Designing a nanobody against bacterial ribosomal protein bS18

The starting design is a 126-residue nanobody (VHH) set against the small ribosomal subunit protein bS18, with both chains numbered sequentially rather than by an antibody scheme.

Target: MQKKRKPRKLPPVKTNDPFVKAGTQPTYKQPEELAPYLSDRGKIMPKSRTGLTAKTQRRLAREVKRARHLALLPFVSGQR

Starting design: QVQLVESGGGLVQAGGSLRLSCAVSGRTFSIKIAGWFRQAPGKEREFVATIEWDDDSTLYADSVKGRFTISRDTAKNMVFLQMNSLKIEDTALYYCAVTVLRLNSDGIPRGYIFYWGQGTQVTVSS

Computed backbone of the complex, before any changes:
Amino acid sequence: MQKKRKPRKLPPVKTNDPFVKAGTQPTYKQPEELAPYLSDRGKIMPKSRTGLTAKTQRRLAREVKRARHLALLPFVSGQR
Amino acid sequence: QVQLVESGGGLVQAGGSLRLSCAVSGRTFSIKIAGWFRQAPGKEREFVATIEWDDDSTLYADSVKGRFTISRDTAKNMVFLQMNSLKIEDTALYYCAVTVLRLNSDGIPRGYIFYWGQGTQVTVSS
Repeated sequence: MQKKRKPRKLPPVKTNDPFVKAGTQPTYKQPEELAPYLSDRGKIMPKSRTGLTAKTQRRLAREVKRARHLALLPFVSGQR
Repeated sequence: QVQLVESGGGLVQAGGSLRLSCAVSGRTFSIKIAGWFRQAPGKEREFVATIEWDDDSTLYADSVKGRFTISRDTAKNMVFLQMNSLKIEDTALYYCAVTVLRLNSDGIPRGYIFYWGQGTQVTVSS
């Protein structure tokens, strides 16, 4: 396989969705699986940073919001 | 890097009381949320109570409202669960849990981690 002349300058992309690999889905019942997807200010990281599939990313967002409502995960800090 | 140590479990008669404690130790973190969960044999682990560290807001599962009280000591990084009017169905392994904001040595936030404790057994007999 021929080597390209110059690699493209692309941002890091995660291509490994651990929920898909495990046959599971994000759930507020397992906050330890959700917390790593929050930024230092508590925002849900964008799909480009998480490397999750679109389906998993939508589920992650919903389950994080549920976890916040139940006081299991923090809301965004510094907002307002 | 963060360790949770639960204590206060044991055997108690129905109608009795127990006080669970959880000591949170380690370096370079800020607790944001603390809570208690429980798991009875053959059942999923379930939410019991949480407390927001900064403003003392609490939330309880319906099954324990009015009987259990969560509290915290911010100076000692401790979380408590006062359990009154205990019922046989309260028998479970009780887990302390925290969501912390990790900090580097300069105090700069490095993201969130959720930690589980090892659990302390509460057994309620008739």

Its CDR3 lies along the target's L38–G42 loop and reaches P74 and the helical residues P31 and E32. CDR1, CDR2 and framework F37 meet the target's largely nonpolar L70–P74 stretch, while framework E44 forms a salt bridge with target K29.

Every structure and binding effect here is a model's presumably reasonable estimate, not a measurement. Each trial mutates the binder and is compared with the reference, the best design so far.

Trial 1. L101 in CDR3 rests against target D40. What does the shorter branched side chain of L101V do?

Prediction: The variant is less likely to bind, by the model, and has no reliable placement on the target. Valine may offer too little contact in this setting, though no structure supports that guess.

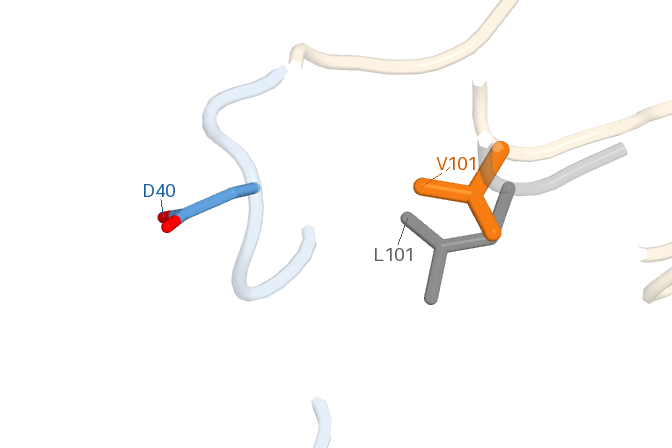
L101V beside target D40, with the old side chain in gray, the new one in orange and the target in blue. These views use one predicted model apiece and draw its polar contacts as dashes; some don't hold up in repeat predictions, and the text doesn't count them.

Trial 2. In CDR3, L101 meets target D40, Y112 covers L38, S39, D40, G42 and P74, and I113 grazes A35. What comes of L101V+Y112L+I113G?

Prediction: Predicted affinity rises, and this becomes the reference. V101 keeps D40 and G113 still grazes A35. L112 trades G42 for A35 and forms a backbone-to-backbone hydrogen bond with target L38. Binder K32 and W116 gain target P74 and P31 respectively, while binder L59 leaves L70. Smaller side chains may let the loop settle closer. No single mutation can take the credit, but L101V failed alone, so its companions evidently matter.

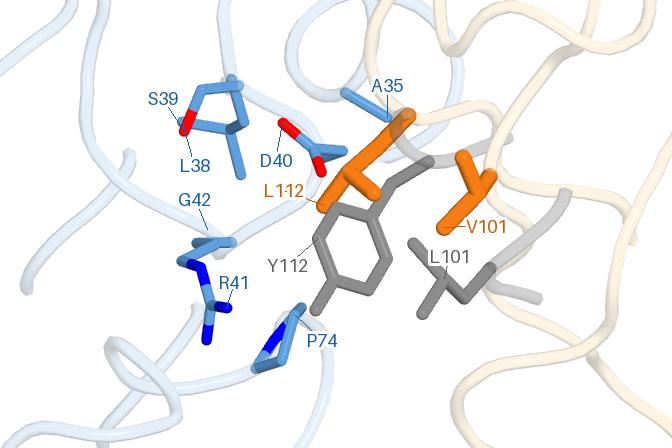
Y112L and L101V with target A35, L38–G42 and P74.

Trial 3. F114 in CDR3 lies on the target helix at P31 and E32. How does adding a hydroxyl with F114Y play out?

Prediction: Predicted affinity falls sharply. Y114 also reaches target L72 and L73, but binder L112 loses its backbone hydrogen bond and K32 leaves P74. A polar tip among leucines may displace the loop, costing more than the added contact returns.

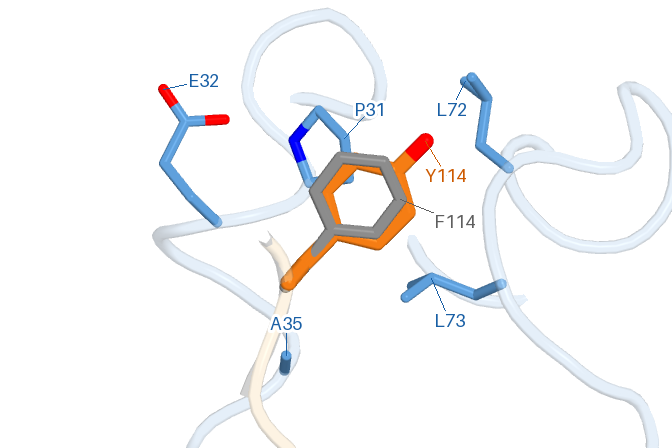
F114Y with target P31, E32, A35, L72 and L73.

Trial 4. T99 in CDR3 now sits against target P74. What happens when T99V swaps its hydroxyl for a methyl?

Prediction: The design is more likely to bind, by the model, and V99 is carried forward. The P74 contact remains. Valine has nearly threonine's shape, and probably suits the nonpolar proline ring better because it has no hydroxyl to bury.

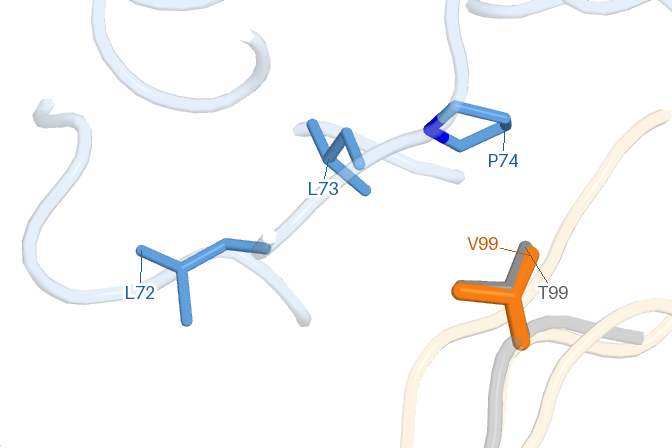
T99V with target L72, L73 and P74.

Trial 5. D56 in CDR2 makes no lasting contact with the target. Does removing its charge with D56G matter?

Prediction: Predicted affinity is about the same, so the reference keeps D56. Glycine is also out of contact, which plausibly explains the indifference. Binder K32 gains a hydrogen bond to target S77, with no evident benefit.

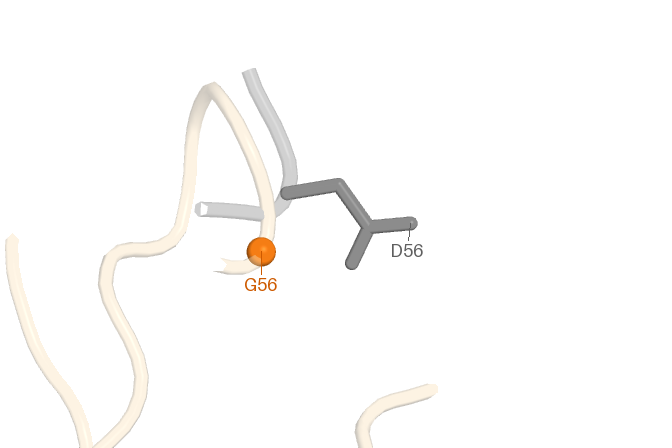
D56G, with no target residue near enough to be drawn.

Trial 6. K32 in CDR1 touches target P74. In CDR3, G111 skims L38–D40 and M45, while L112 holds A35, L38–D40 and P74. What follows from K32V+G111S+L112D?

Prediction: The model finds binding far less likely, and the nanobody sits differently. D112 forms a salt bridge with target R66, which V32 just brushes, and S111 has no steady partner. Aspartate probably suits a site between nonpolar residues and acidic D40 poorly, although the other mutations may contribute.

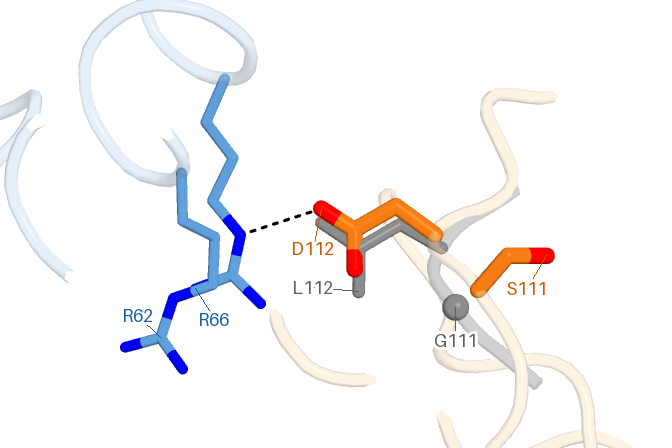
L112D and G111S with target R62 and R66, the old binder laid onto the new pose.

Trial 7. V99 meets target P74, G111 skims the loop around D40, and L112 spans both places. How does the bulkier V99W+G111I+L112M fare?

Prediction: There is a steep fall in predicted affinity, and no dependable pose emerges. Crowding is a reasonable suspicion, but it cannot be assigned to any one residue.

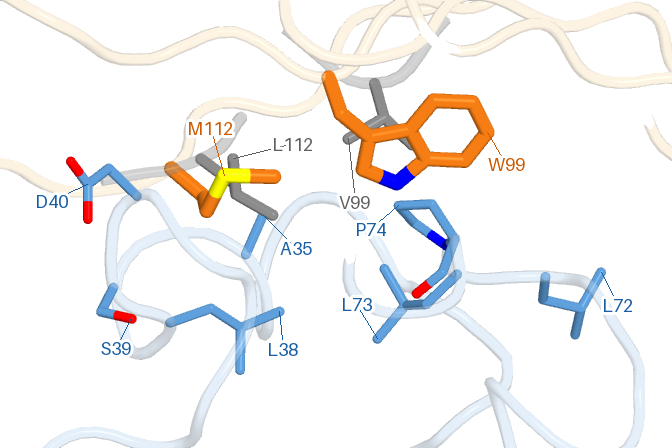
L112M and V99W with target A35, L38–D40 and L72–P74.

Trial 8. G111 only lightly touches target L38–D40 and M45. What is the effect of a single methyl group, G111A?

Prediction: Binding becomes less likely, by the model, even though A111 rests on target P36. Glycine may allow a backbone turn or a close approach that a side chain hinders.

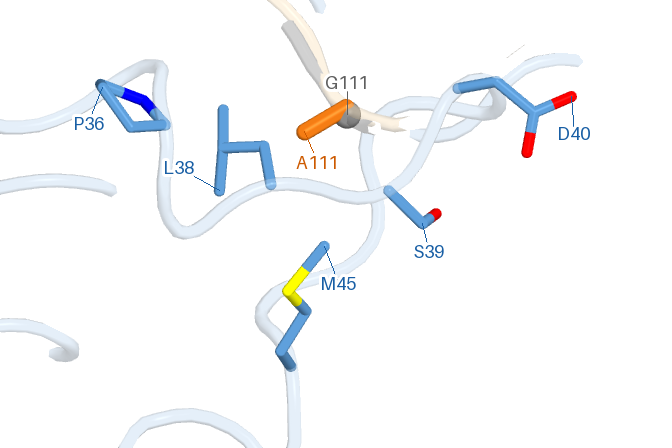
G111A with target P36, L38–D40 and M45.

Trial 9. P109 in CDR3 leans on target D40, L112 bonds to the backbone of L38, and G113 lies near A35. Where does P109A+L112I+G113I lead?

Prediction: Predicted affinity drops a long way, with no trustworthy placement. Losing proline's rigidity while adding branching next to the backbone could reshape the loop, though these effects cannot be separated.

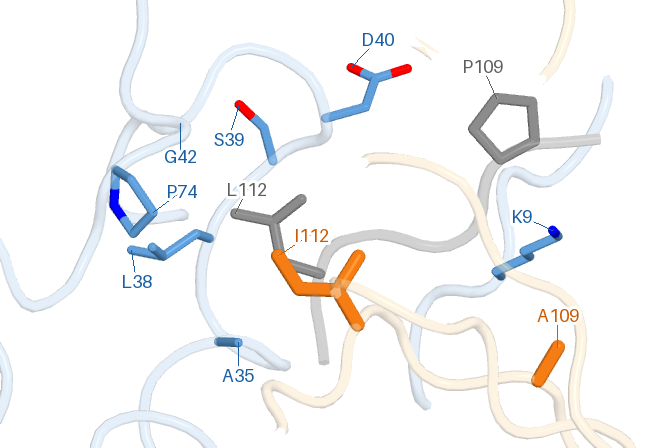
L112I and P109A with target K9, A35, L38–D40, G42 and P74.

Trial 10. In CDR3, R102 grazes target P36 and G113 grazes A35, while F114 now contacts L72 as well as P31 and E32. What about R102H+G113S+F114H?

Prediction: This variant is much less likely to bind, and the model cannot place it with confidence. Histidine may be too polar for the surface F114 covers, but it is not tested alone.

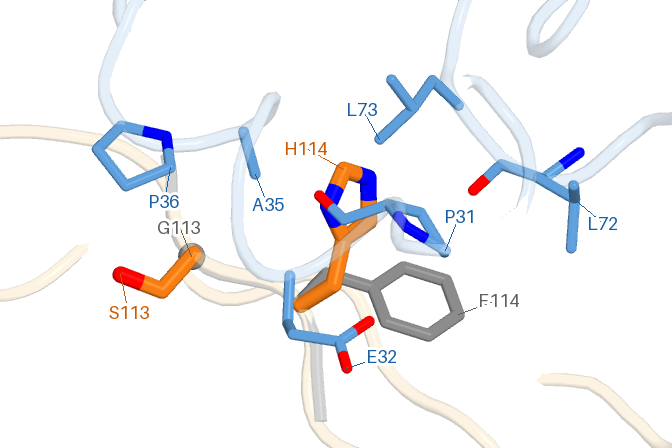
F114H and G113S with target P31, E32, A35, P36, L72 and L73, the variant laid onto the earlier design's pose.

Trial 11. V101 sits against target D40. What does the longer, flexible side chain of V101M bring?

Prediction: A large fall in predicted affinity, and the loss of any clear pose. The remodelled loop may favor a compact residue here, although leucine did better than valine in the starting loop.

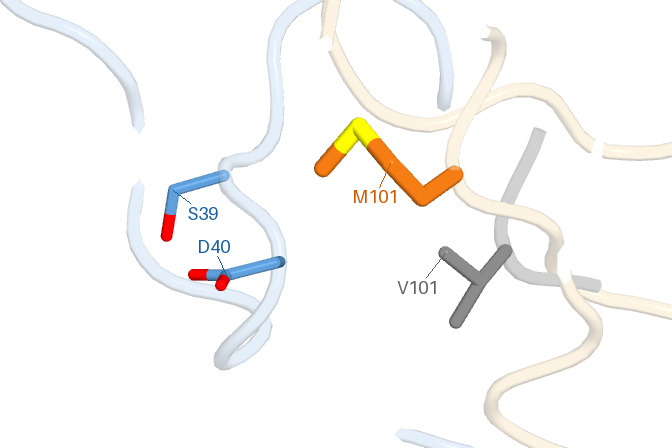
V101M with target S39 and D40.

Trial 12. V99 touches target P74, G111 skims L38–D40 and M45, and F114 covers P31, E32 and L72. How does V99I+G111L+F114H compare?

Prediction: By the model it is far less likely to bind, and its placement is uncertain. Since positions 111 and 114 have both proved sensitive, this says little about isoleucine at 99.

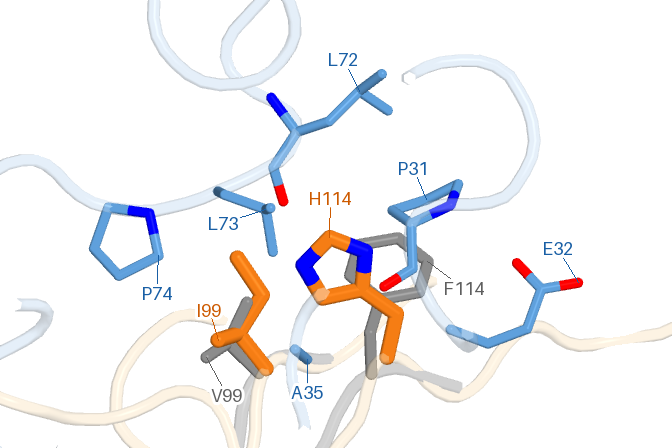
F114H and V99I with target P31, E32, A35 and L72–P74, the variant laid onto the earlier design's pose.

Trial 13. G111 is a flexible point beside target L38–D40 and M45. What if G111P stiffens it?

Prediction: Predicted affinity falls heavily. P111 lies on target P36 and M45, but binder K32 loses P74, and F114 and W116 both lose L72. As with alanine, a local contact seems to come at the expense of the loop's overall fit.

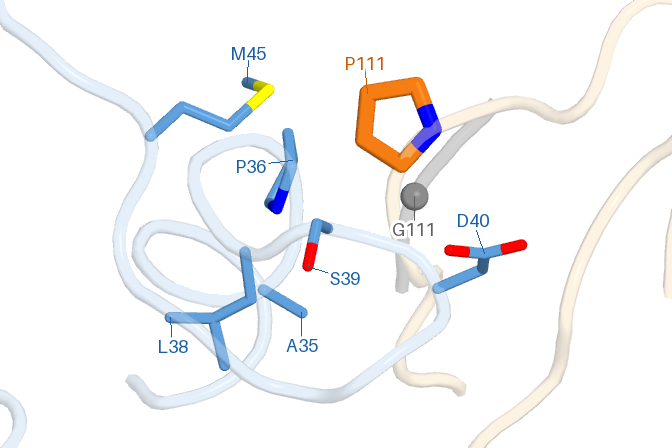
G111P with target A35, P36, L38–D40 and M45.

Trial 14. Binder K32 meets target P74, P109 meets D40, and G113 brushes A35. What results from K32V+P109S+G113D?

Prediction: The model makes binding much less likely. S109 stays on target D40 and adds a hydrogen bond to it, D113 brushes A35 and P36, and V32 has no lasting contact. The new bond may not repay the lost CDR1 contact, the lost proline or an acid placed near nonpolar residues.

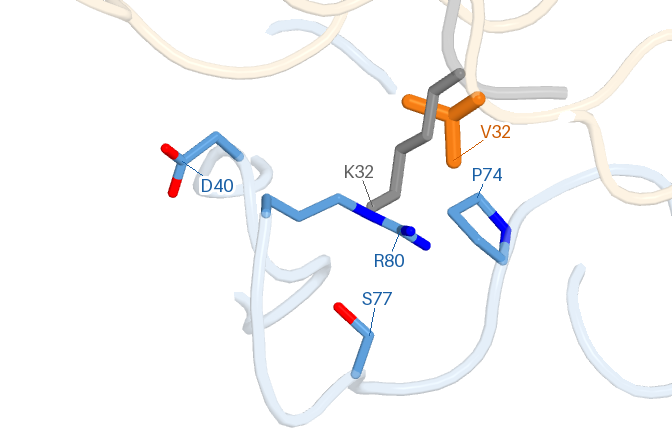
K32V with target D40, P74, S77 and R80.

Trial 15. V101 and L112 both touch target D40, with L112 also reaching A35, L38, S39 and P74, and G113 borders A35. How does the model treat V101L+L112R+G113L?

Prediction: Predicted affinity is far lower, and no convincing pose is found. Arginine could in principle pair with D40, but these mutations restore bulk at all the positions trimmed in trial 2, which may prevent the close fit.

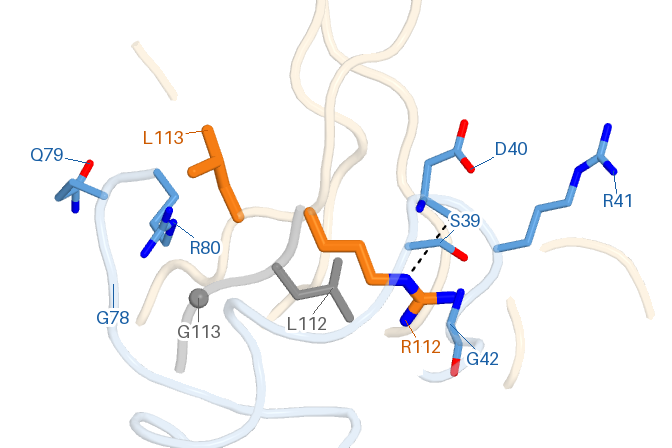
L112R and G113L with target S39–G42 and G78–R80.

Trial 16. I33 in CDR1 contacts target P74, G113 is near A35, and F114 lies on P31, E32 and L72. What is the outcome of I33W+G113E+F114W?

Prediction: Binding is far less likely, by the model, with no settled placement. The tryptophans may overfill the interface, or the glutamate may be repelled by target E32; the cause remains open.

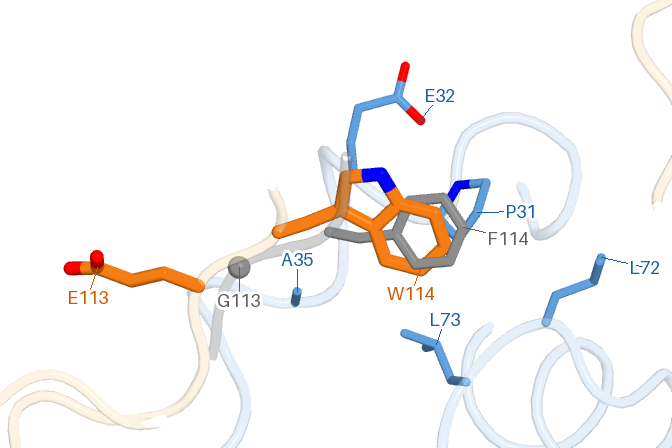
F114W and G113E with target P31, E32, A35, L72 and L73.

Trial 17. I33 presents a nonpolar side chain to target P74. What does the smaller, polar I33T do?

Prediction: Predicted affinity rises, and T33 joins the reference. Threonine has no steady target contact, while neighboring K32 hydrogen-bonds to target S77. Less bulk may help CDR1 settle, but that bond appeared without benefit in trial 5, so the contacts do not fully explain the gain.

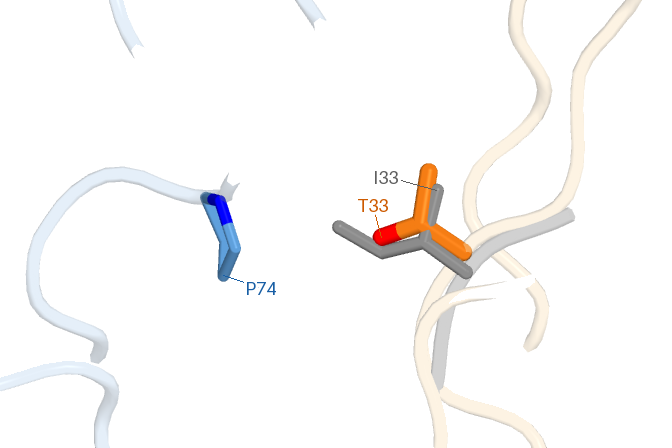
I33T beside target P74.

Trial 18. F114 bridges target P31 and E32 to L72. What changes when F114L keeps it nonpolar but removes the ring?

Prediction: The design is much less likely to bind, by the model. L114 keeps P31 and E32 but misses L72, and binder W116 loses P31. Taken with the tyrosine result, this suggests the site needs phenylalanine's reach without a polar tip.

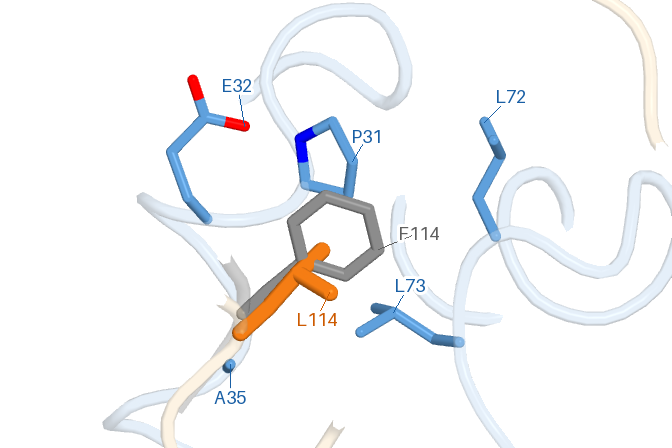
F114L with target P31, E32, A35, L72 and L73.

Trial 19. D55 in CDR2 has no regular target partner, V99 touches P74, and P109 touches D40. What does D55E+V99S+P109Y produce?

Prediction: Predicted affinity falls steeply. Y109 lies on target S39 and D40 and hydrogen-bonds to the L38–D40 backbone, but binder L112 loses S39 and D40, and K32 loses its bond to S77. S99 hardly reaches P74, and E55 stays out of contact. Tyrosine may compete with L112 for the loop while serine weakens the nonpolar contact.

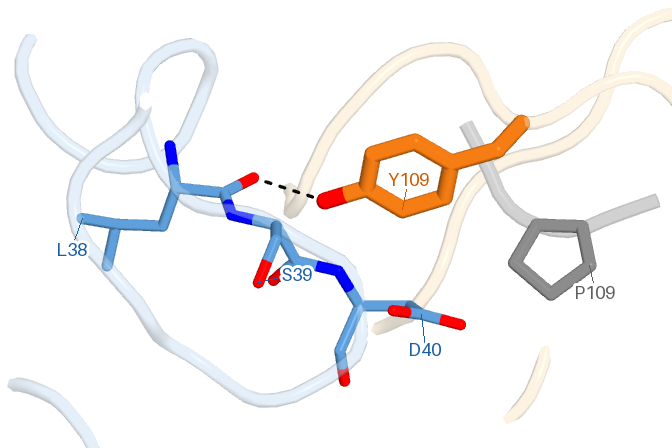
P109Y with target L38, S39 and D40.

The best design overall comes from trial 17 and carries I33T+T99V+L101V+Y112L+I113G. The model places it confidently and finds it far more likely to bind than the start.

Final design: QVQLVESGGGLVQAGGSLRLSCAVSGRTFSIKTAGWFRQAPGKEREFVATIEWDDDSTLYADSVKGRFTISRDTAKNMVFLQMNSLKIEDTALYYCAVVVVRLNSDGIPRGLGFYWGQGTQVTVSS

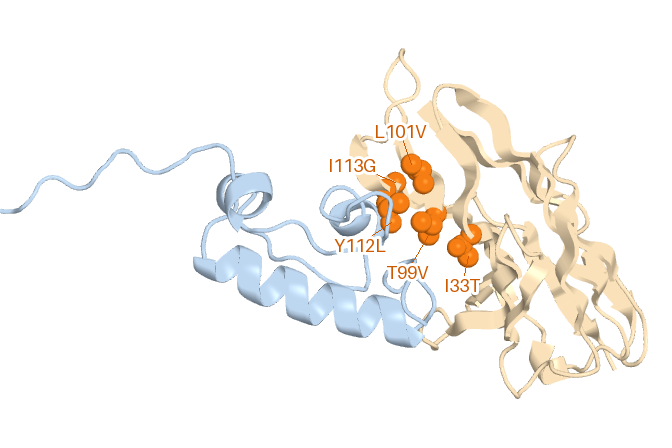
The whole final complex, target in pale blue and binder in pale orange, with side chains that differ from the start as orange spheres.

For this target, the predictions favor a close-fitting, mostly nonpolar CDR3. Binder L112 is central, spanning target A35, L38–D40 and P74 and pairing with the L38 backbone. Glycines flank it, with the evidence clearest for G111, as position 113 was only changed in combinations. Phenylalanine at 114 joins the target's P31–E32 helix to L72, supported by framework W116, while F37 and F47 cover the A71–L72 patch. Compact V99 suits P74, and V101 and P109 rest on D40. In CDR1, K32 reaches P74 and S77, and threonine is preferred to isoleucine at 33.

The predictions argue against side chains at 111, substitutes for F114 and methionine at 101, and, less directly, against charge or extra bulk at 112 and 113. They give no reason to pursue a new hydrogen bond or salt bridge at the cost of the loop's existing fit.